# Fitting a minibinder to a single-stranded DNA-binding protein

The starting design was a 67-residue minibinder that laid a helix, a loop and a strand against the strands of its target, a single-stranded DNA-binding protein from Alphaproteobacteria.

Target sequence: MRNIAEFTLIGRVGTIKQVGKTVRVTVCANYPFKDKGGEWKDDQHWNEVTIFTKSIQDYVNEHVSKGDLVHVRGRVRQNSYERDGQRIYTVDLIGLEFGKLAQAAERPAT

Starting binder: GYVYYVHVYDKDGRELTIRIDSSDPNLSDEELALLAVRYLRRNKLIGPGRFKSIQDVRMEFERRRLR

Predicted starting complex, target first:
Amino acid sequence: MRNIAEFTLIGRVGTIKQVGKTVRVTVCANYPFKDKGGEWKDDQHWNEVTIFTKSIQDYVNEHVSKGDLVHVRGRVRQNSYERDGQRIYTVDLIGLEFGKLAQAAERPAT
Amino acid sequence: GYVYYVHVYDKDGRELTIRIDSSDPNLSDEELALLAVRYLRRNKLIGPGRFKSIQDVRMEFERRRLR
């Protein structure tokens, strides 16, 4: 029996960048809602996924681009660092499954 | 209501189509993908089944209105 601290994201890729030995991928999960006037609005939730696993890094670098719809699962953990004498706490989303579901929609007239 | 289709493809290009009926005219690709992934996992199609991992899954979305 193992303990569990997991996350799942389905969303659109923003940026992909190398940071040290990791690949960092931002993913937007959009939560549309209807406002008081009956108009649909977006509530965009951006999260950064950190990828340590080399094979997943290679997959992302080879197959994944900005705007792609992706499915990510992995482990959630708190991390911290010191800045200006203060302990700053962050939440890491460590990608352990990363799959491209759909390519970015083609933009008309550009 | 509205009918949505999620066309799911494996690495060989074989298609599985999932029909989603909804009163909501504005289901996003993200919502359709969530429903489709849930369908695939509930029916054991990812892992032991047709798709070895999520990396083997590709989706296209089709939207229609019922009148």

On the binder's helix, Asp29 and Glu30 paired with target Arg12, while Leu34 and Val37 rested on target Ile10 and His71, respectively. The loop around binder Gln55 led into a strand, where Met59 made a backbone hydrogen bond with target Leu101. All structures and outcomes here are computed predictions, unverified by experiment.

## The helix and its neighbours

Trial 1 combined Arg41His and Val57Glu. Binder Arg41 had formed a salt bridge with target Glu97 beside the like-charged Arg73, and binder Val57 had touched target Leu101. The variant greatly reduced predicted binding relative to the starting design. No reliable pose emerged, but shortening the arginine or placing a charge against leucine could have been costly.

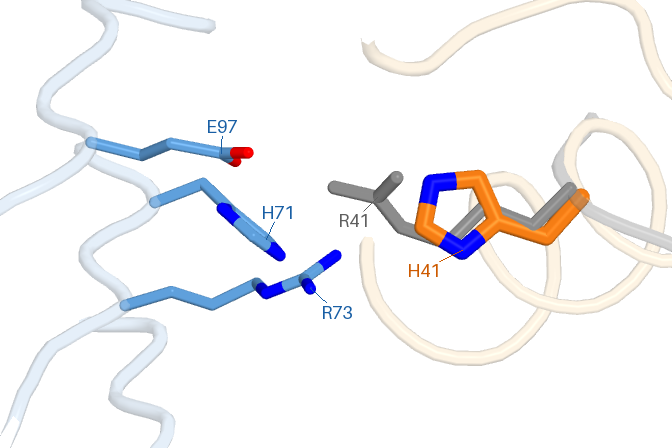
Arg41His overlaid on the earlier pose near target His71, Arg73 and Glu97, with the old side chain gray, the new one orange and target residues blue. Throughout, dashed lines are the polar contacts of just the one model drawn; the text counts only contacts that most of the models share.

Trial 2 made Glu30Ile and Gln55Asn. Binder Glu30 had contacted target Arg12 and Leu69, while Gln55 had leaned on target Tyr59 and hydrogen-bonded to the backbone of target Phe98. This binder fell far short of the running best in modelled binding, and its placement was uncertain. Isoleucine cannot form a salt bridge and asparagine has less reach than glutamine, so either might have contributed.

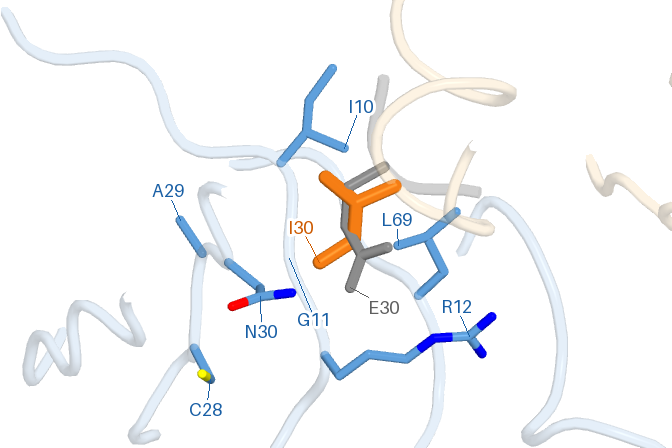
Glu30Ile beside target Ile10, Arg12 and Leu69.

Trial 3 introduced Asn26Trp, Asp29Arg and Phe61Ile. The old residues had, respectively, grazed target Trp40, paired with target Arg12 and rested on target Leu69. A large predicted impairment followed, with no dependable pose. Repulsion between arginines is one possible cause, inseparable from the other changes.

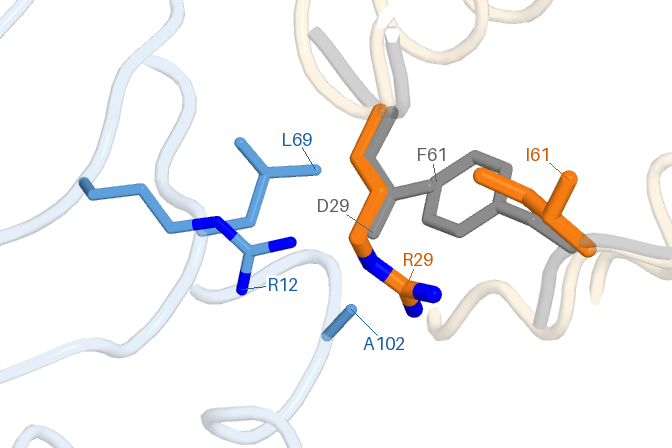
Asp29Arg and Phe61Ile overlaid on the earlier pose near target Arg12, Leu69 and Ala102.

Trial 4 brought Asn26Thr, Glu30Tyr and Gln55Phe to positions that had met target Trp40, Arg12 and Tyr59, respectively. The binder was now predicted to bind less readily. Its position was unresolved, so contacts could not explain the decline.

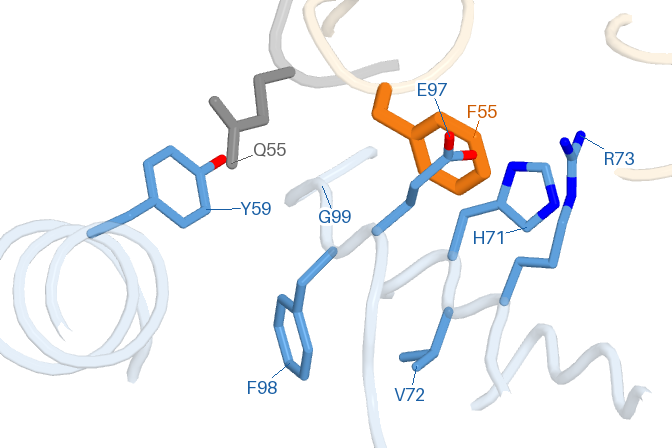
Gln55Phe among target Tyr59, His71, Arg73 and Glu97.

Trial 5 paired Arg41Glu with Phe61Asn, replacing partners of target Glu97 and Leu69. The variant sharply reduced computed binding and gave no trustworthy pose. An acid facing target Glu97 may have been repelled, and asparagine offers a leucine little nonpolar surface.

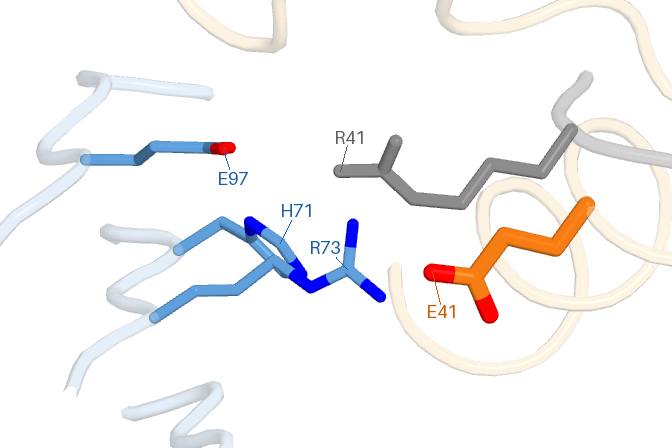
Arg41Glu near target His71, Arg73 and Glu97.

Trial 6 combined Ala33Glu, Arg41His and Gln55His. Binder Ala33 had brushed target Ile10, Leu69 and Leu101, while the other positions had engaged target Glu97 and Phe98. This binder was predicted to underperform the running best by a wide margin. It found no clear placement, perhaps partly because glutamate is costly to bury among hydrophobic residues.

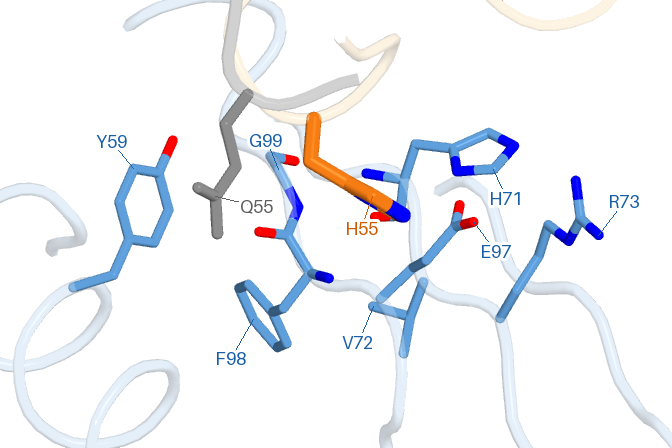
Gln55His overlaid on the earlier pose near target Tyr59, His71 and Phe98.

## The loop and the helix on the target's strands

Trial 7 made Glu30Gln and Gln55Phe, altering the side chains that had bonded to target Arg12 and Phe98. What followed was an enhancement of predicted binding, and both mutations were carried forward.

Binder Gln30 stayed against target Leu69 and hydrogen-bonded to the backbone of target Cys28. Binder Phe55 lay across target His71, Val72, Arg73 and Glu97. Even charged residues have nonpolar stems that a ring can cover. That packing may have outweighed the costs: binder Arg41 lost its salt bridge, binder Ile54 and Val57 left target Leu101, and binder Arg58 approached the like-charged target Lys100. Still, neither mutation was tested alone, and Gln55Phe had accompanied a decline in trial 4.

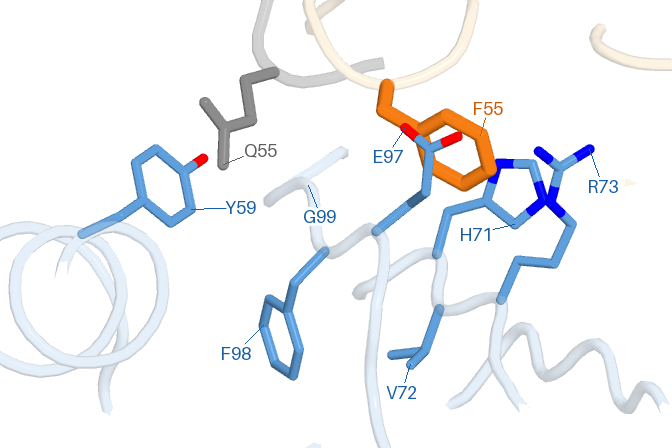
Gln55Phe with target His71, Val72, Arg73 and Glu97.

Trial 8 introduced Asp12Asn, Ser53Lys and Phe55Arg. Of the old residues, only Phe55 had steadily touched the target, on the patch around His71. The binder was now expected to bind far less readily. Its Asn12 and Lys53 made no lasting contact, and Arg55 shifted to target Tyr59. Leaving the patch probably hurt, even though binder Arg41 recovered its salt bridge.

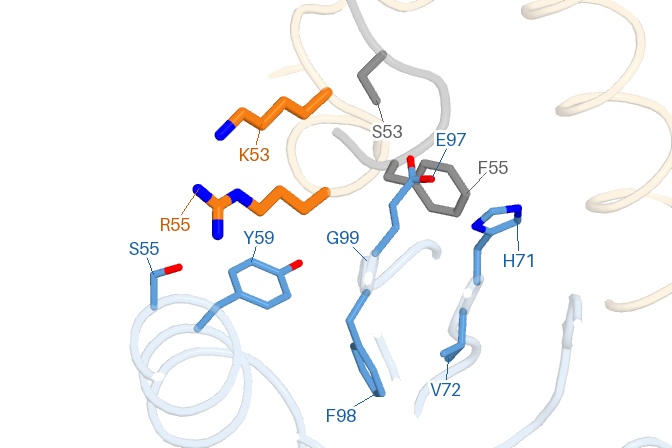
Phe55Arg and Ser53Lys with target Tyr59, His71 and Glu97.

Trial 9 paired Asp29Ile with Ala33Tyr, replacing a partner of target Arg12 and the small residue beside target Ile10, Leu69 and Leu101. The variant greatly reduced modelled binding and left the pose unsettled. Tyrosine may have been too bulky for the space alanine occupied.

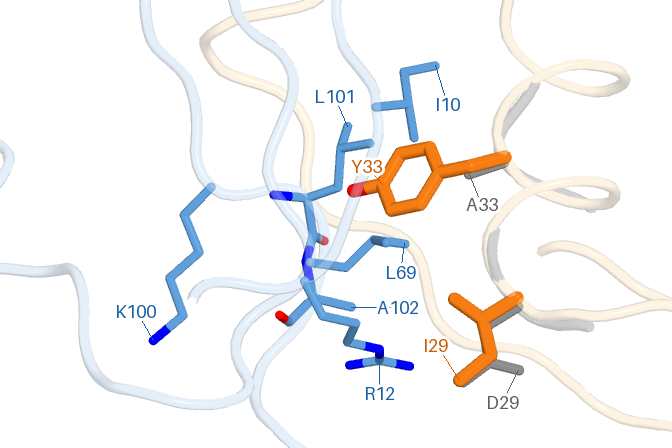
Asp29Ile and Ala33Tyr overlaid on the earlier pose near target Ile10, Arg12, Leu69 and Leu101.

Trial 10 made Leu34Val and Glu60Arg. Binder Leu34 had rested on target Ile10, whereas Glu60 had no steady partner. This binder outperformed the running best in predicted binding, and both mutations were kept. Its Val34 still met target Ile10, now joined by binder Val37, and Gln30 settled against target Asn30. The smaller side chain may have let the helix sit closer. Binder Arg60 made no lasting contact, though its charge could have mattered at a distance.

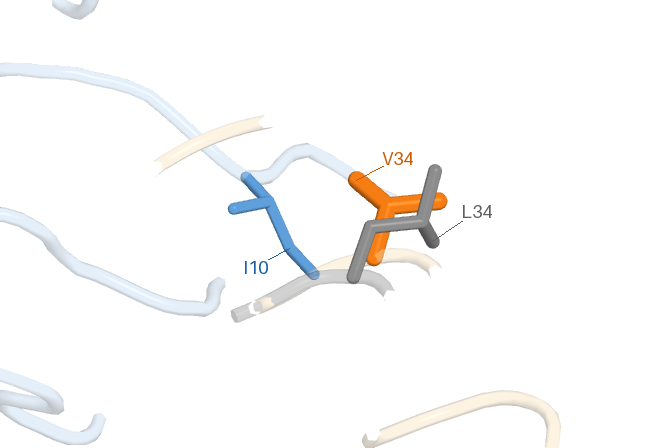
Leu34Val beside target Ile10.

Trial 11 combined Gln30Arg and Phe55His. Binder Gln30 had by then been touching target Leu69 and bonding to the backbone of target Asn30, while Phe55 covered the target's His71 patch. A large impairment of computed binding followed. Binder Arg30 kept the hydrogen bond and reached target Ile10, Ala29 and Tyr31, but His55 only skimmed target Tyr59, Phe98 and Gly99. The smaller, more polar ring seemed a poor substitute for phenylalanine.

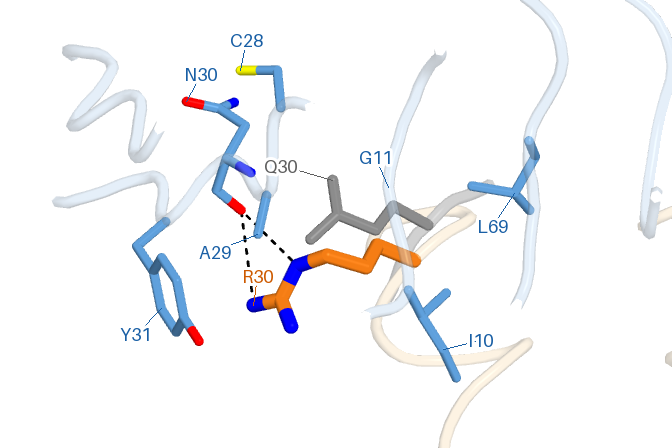
Gln30Arg among target Ile10, Ala29, Asn30 and Tyr31.

Trial 12 made Phe55Tyr on that same patch and Glu62Val at a position with no steady contact. The binder was predicted to bind about as before, and neither mutation was kept. Its Tyr55 lay on target His71, Arg73 and Glu97, suggesting that either six-membered aromatic ring could serve.

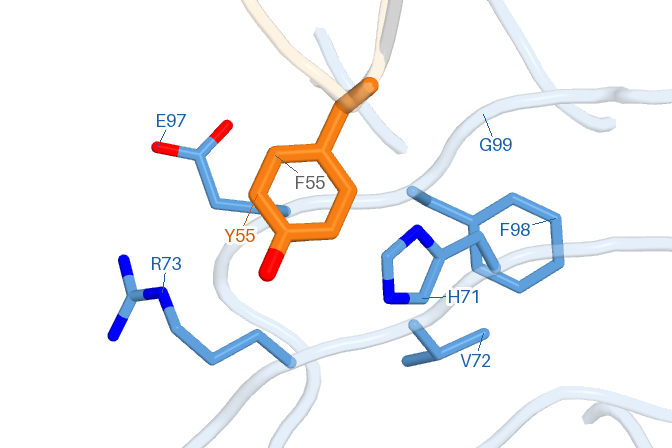
Phe55Tyr with target His71, Val72, Arg73 and Glu97.

## The binder's strand and the surrounding contacts

Trial 13 introduced Phe55Arg and Phe61Asp, replacing the rings on the target's His71 patch and Leu69. The variant reduced predicted binding severely. No reliable pose remained, plausibly because both nonpolar contacts had been exchanged for charges.

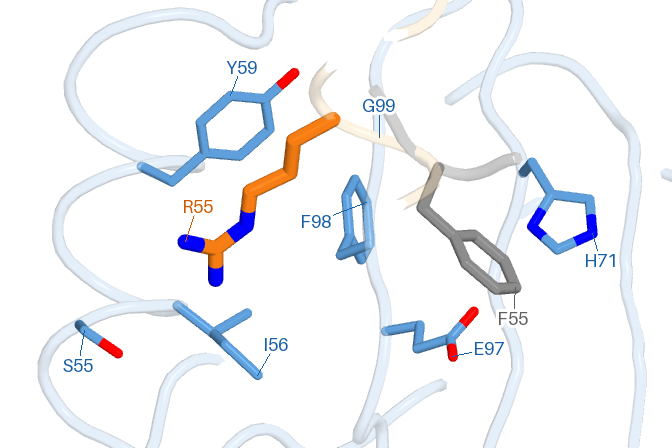
Phe55Arg near target Tyr59, His71 and Glu97.

Trial 14 combined Ile54Thr, Met59Phe and Phe61Leu, at positions that had touched target His71, Leu101 and Leu69, respectively. This binder lagged far behind the running best in modelled binding and could not be placed with confidence. The strand mutations stayed hydrophobic, so shape may have mattered, although the more polar threonine could equally have been responsible.

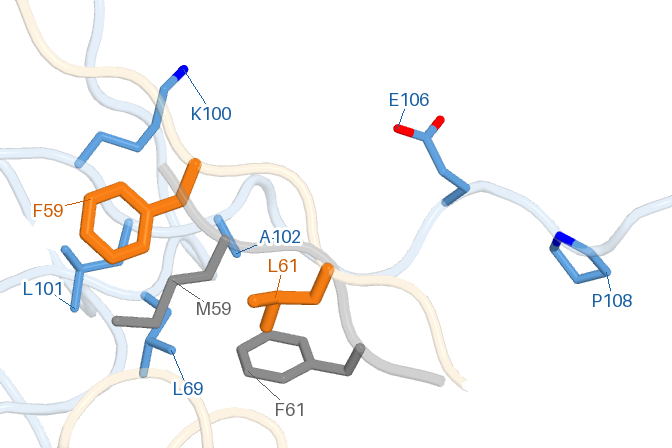
Met59Phe and Phe61Leu near target Leu69, Leu101 and Glu106.

Trial 15 paired Gln30Glu with Phe55Arg, changing the partners of target Asn30 and the His71 patch. What followed was a steep drop in predicted binding. Binder Glu30 and Arg41 regained their salt bridges with target Arg12 and Glu97, while binder Arg55 again moved to target Tyr59. The restored charge pairs apparently could not make up for the ring.

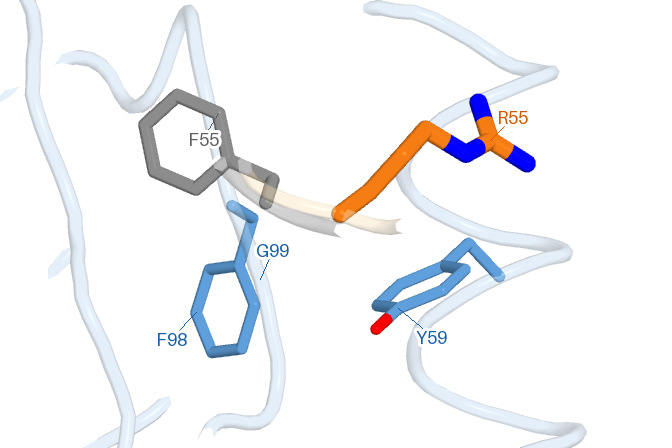
Phe55Arg near target Tyr59, Phe98 and Gly99, with the old binder overlaid on the new pose.

Trial 16 made Asp29Ile, Gln30Glu and Arg63Lys. Binder Asp29 had paired with target Arg12, Gln30 had met target Asn30 and Leu69, and Arg63 had sat near the like-charged target Arg107. The binder was now predicted to bind more readily, and all three mutations were kept.

Binder Glu30 took over the salt bridge to target Arg12, and Ile29 nestled against Arg107 and Pro108 in the target's tail. Binder Phe61 left target Leu69 for Glu106, and both it and binder Lys63 formed backbone hydrogen bonds with target Ala109. Engaging the tail probably helped, though no single mutation can take the credit. Asp29Ile and Gln30Glu had each appeared in a losing variant, which shows why a combination cannot settle the worth of its parts.

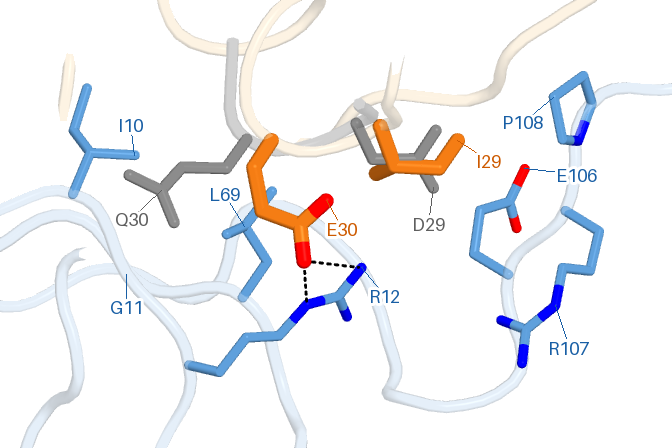
Gln30Glu and Asp29Ile with target Arg12, Leu69, Arg107 and Pro108.

## The whole interface

The best design came from trial 16, with a confidently modelled interface and far better predicted binding than the start. It carried Asp29Ile, Leu34Val, Gln55Phe, Glu60Arg and Arg63Lys, with position 30 back at glutamate.

Final binder: GYVYYVHVYDKDGRELTIRIDSSDPNLSIEELAVLAVRYLRRNKLIGPGRFKSIFDVRMRFEKRRLR

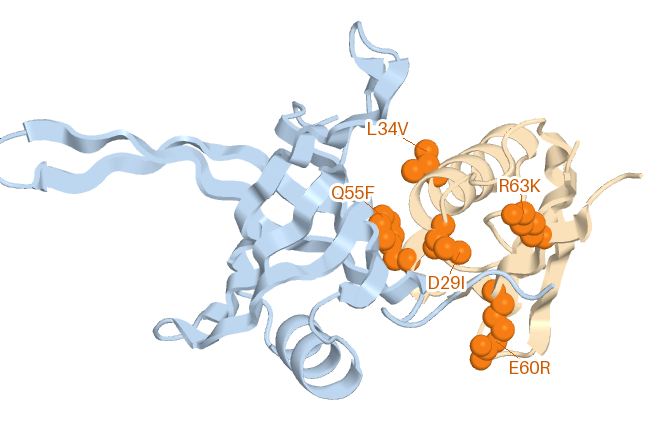
The final complex, with the target pale blue, the binder pale orange and side chains that differ from the start as orange spheres.

The predictions favored phenylalanine or tyrosine at binder position 55, covering target His71, Arg73 and Glu97. On the helix, they favored compact nonpolar residues at 33, 34 and 37 near target Ile10, and isoleucine at 29 against the tail together with glutamate at 30 facing target Arg12. The preferred strand offered backbone hydrogen bonds from positions 59, 61 and 63, with Met59 on target Leu101, Arg60 paired with target Glu106, and Phe61 against the tail.

The disfavored changes were all seen in combinations, so each warrants caution more than blame. The predictions argued against arginine or histidine at binder position 55, bulk or charge at 33, and replacing the binder's Arg41 or Phe61. Most clearly, they favored keeping the aromatic packing around target His71 over recovering salt bridges at its expense.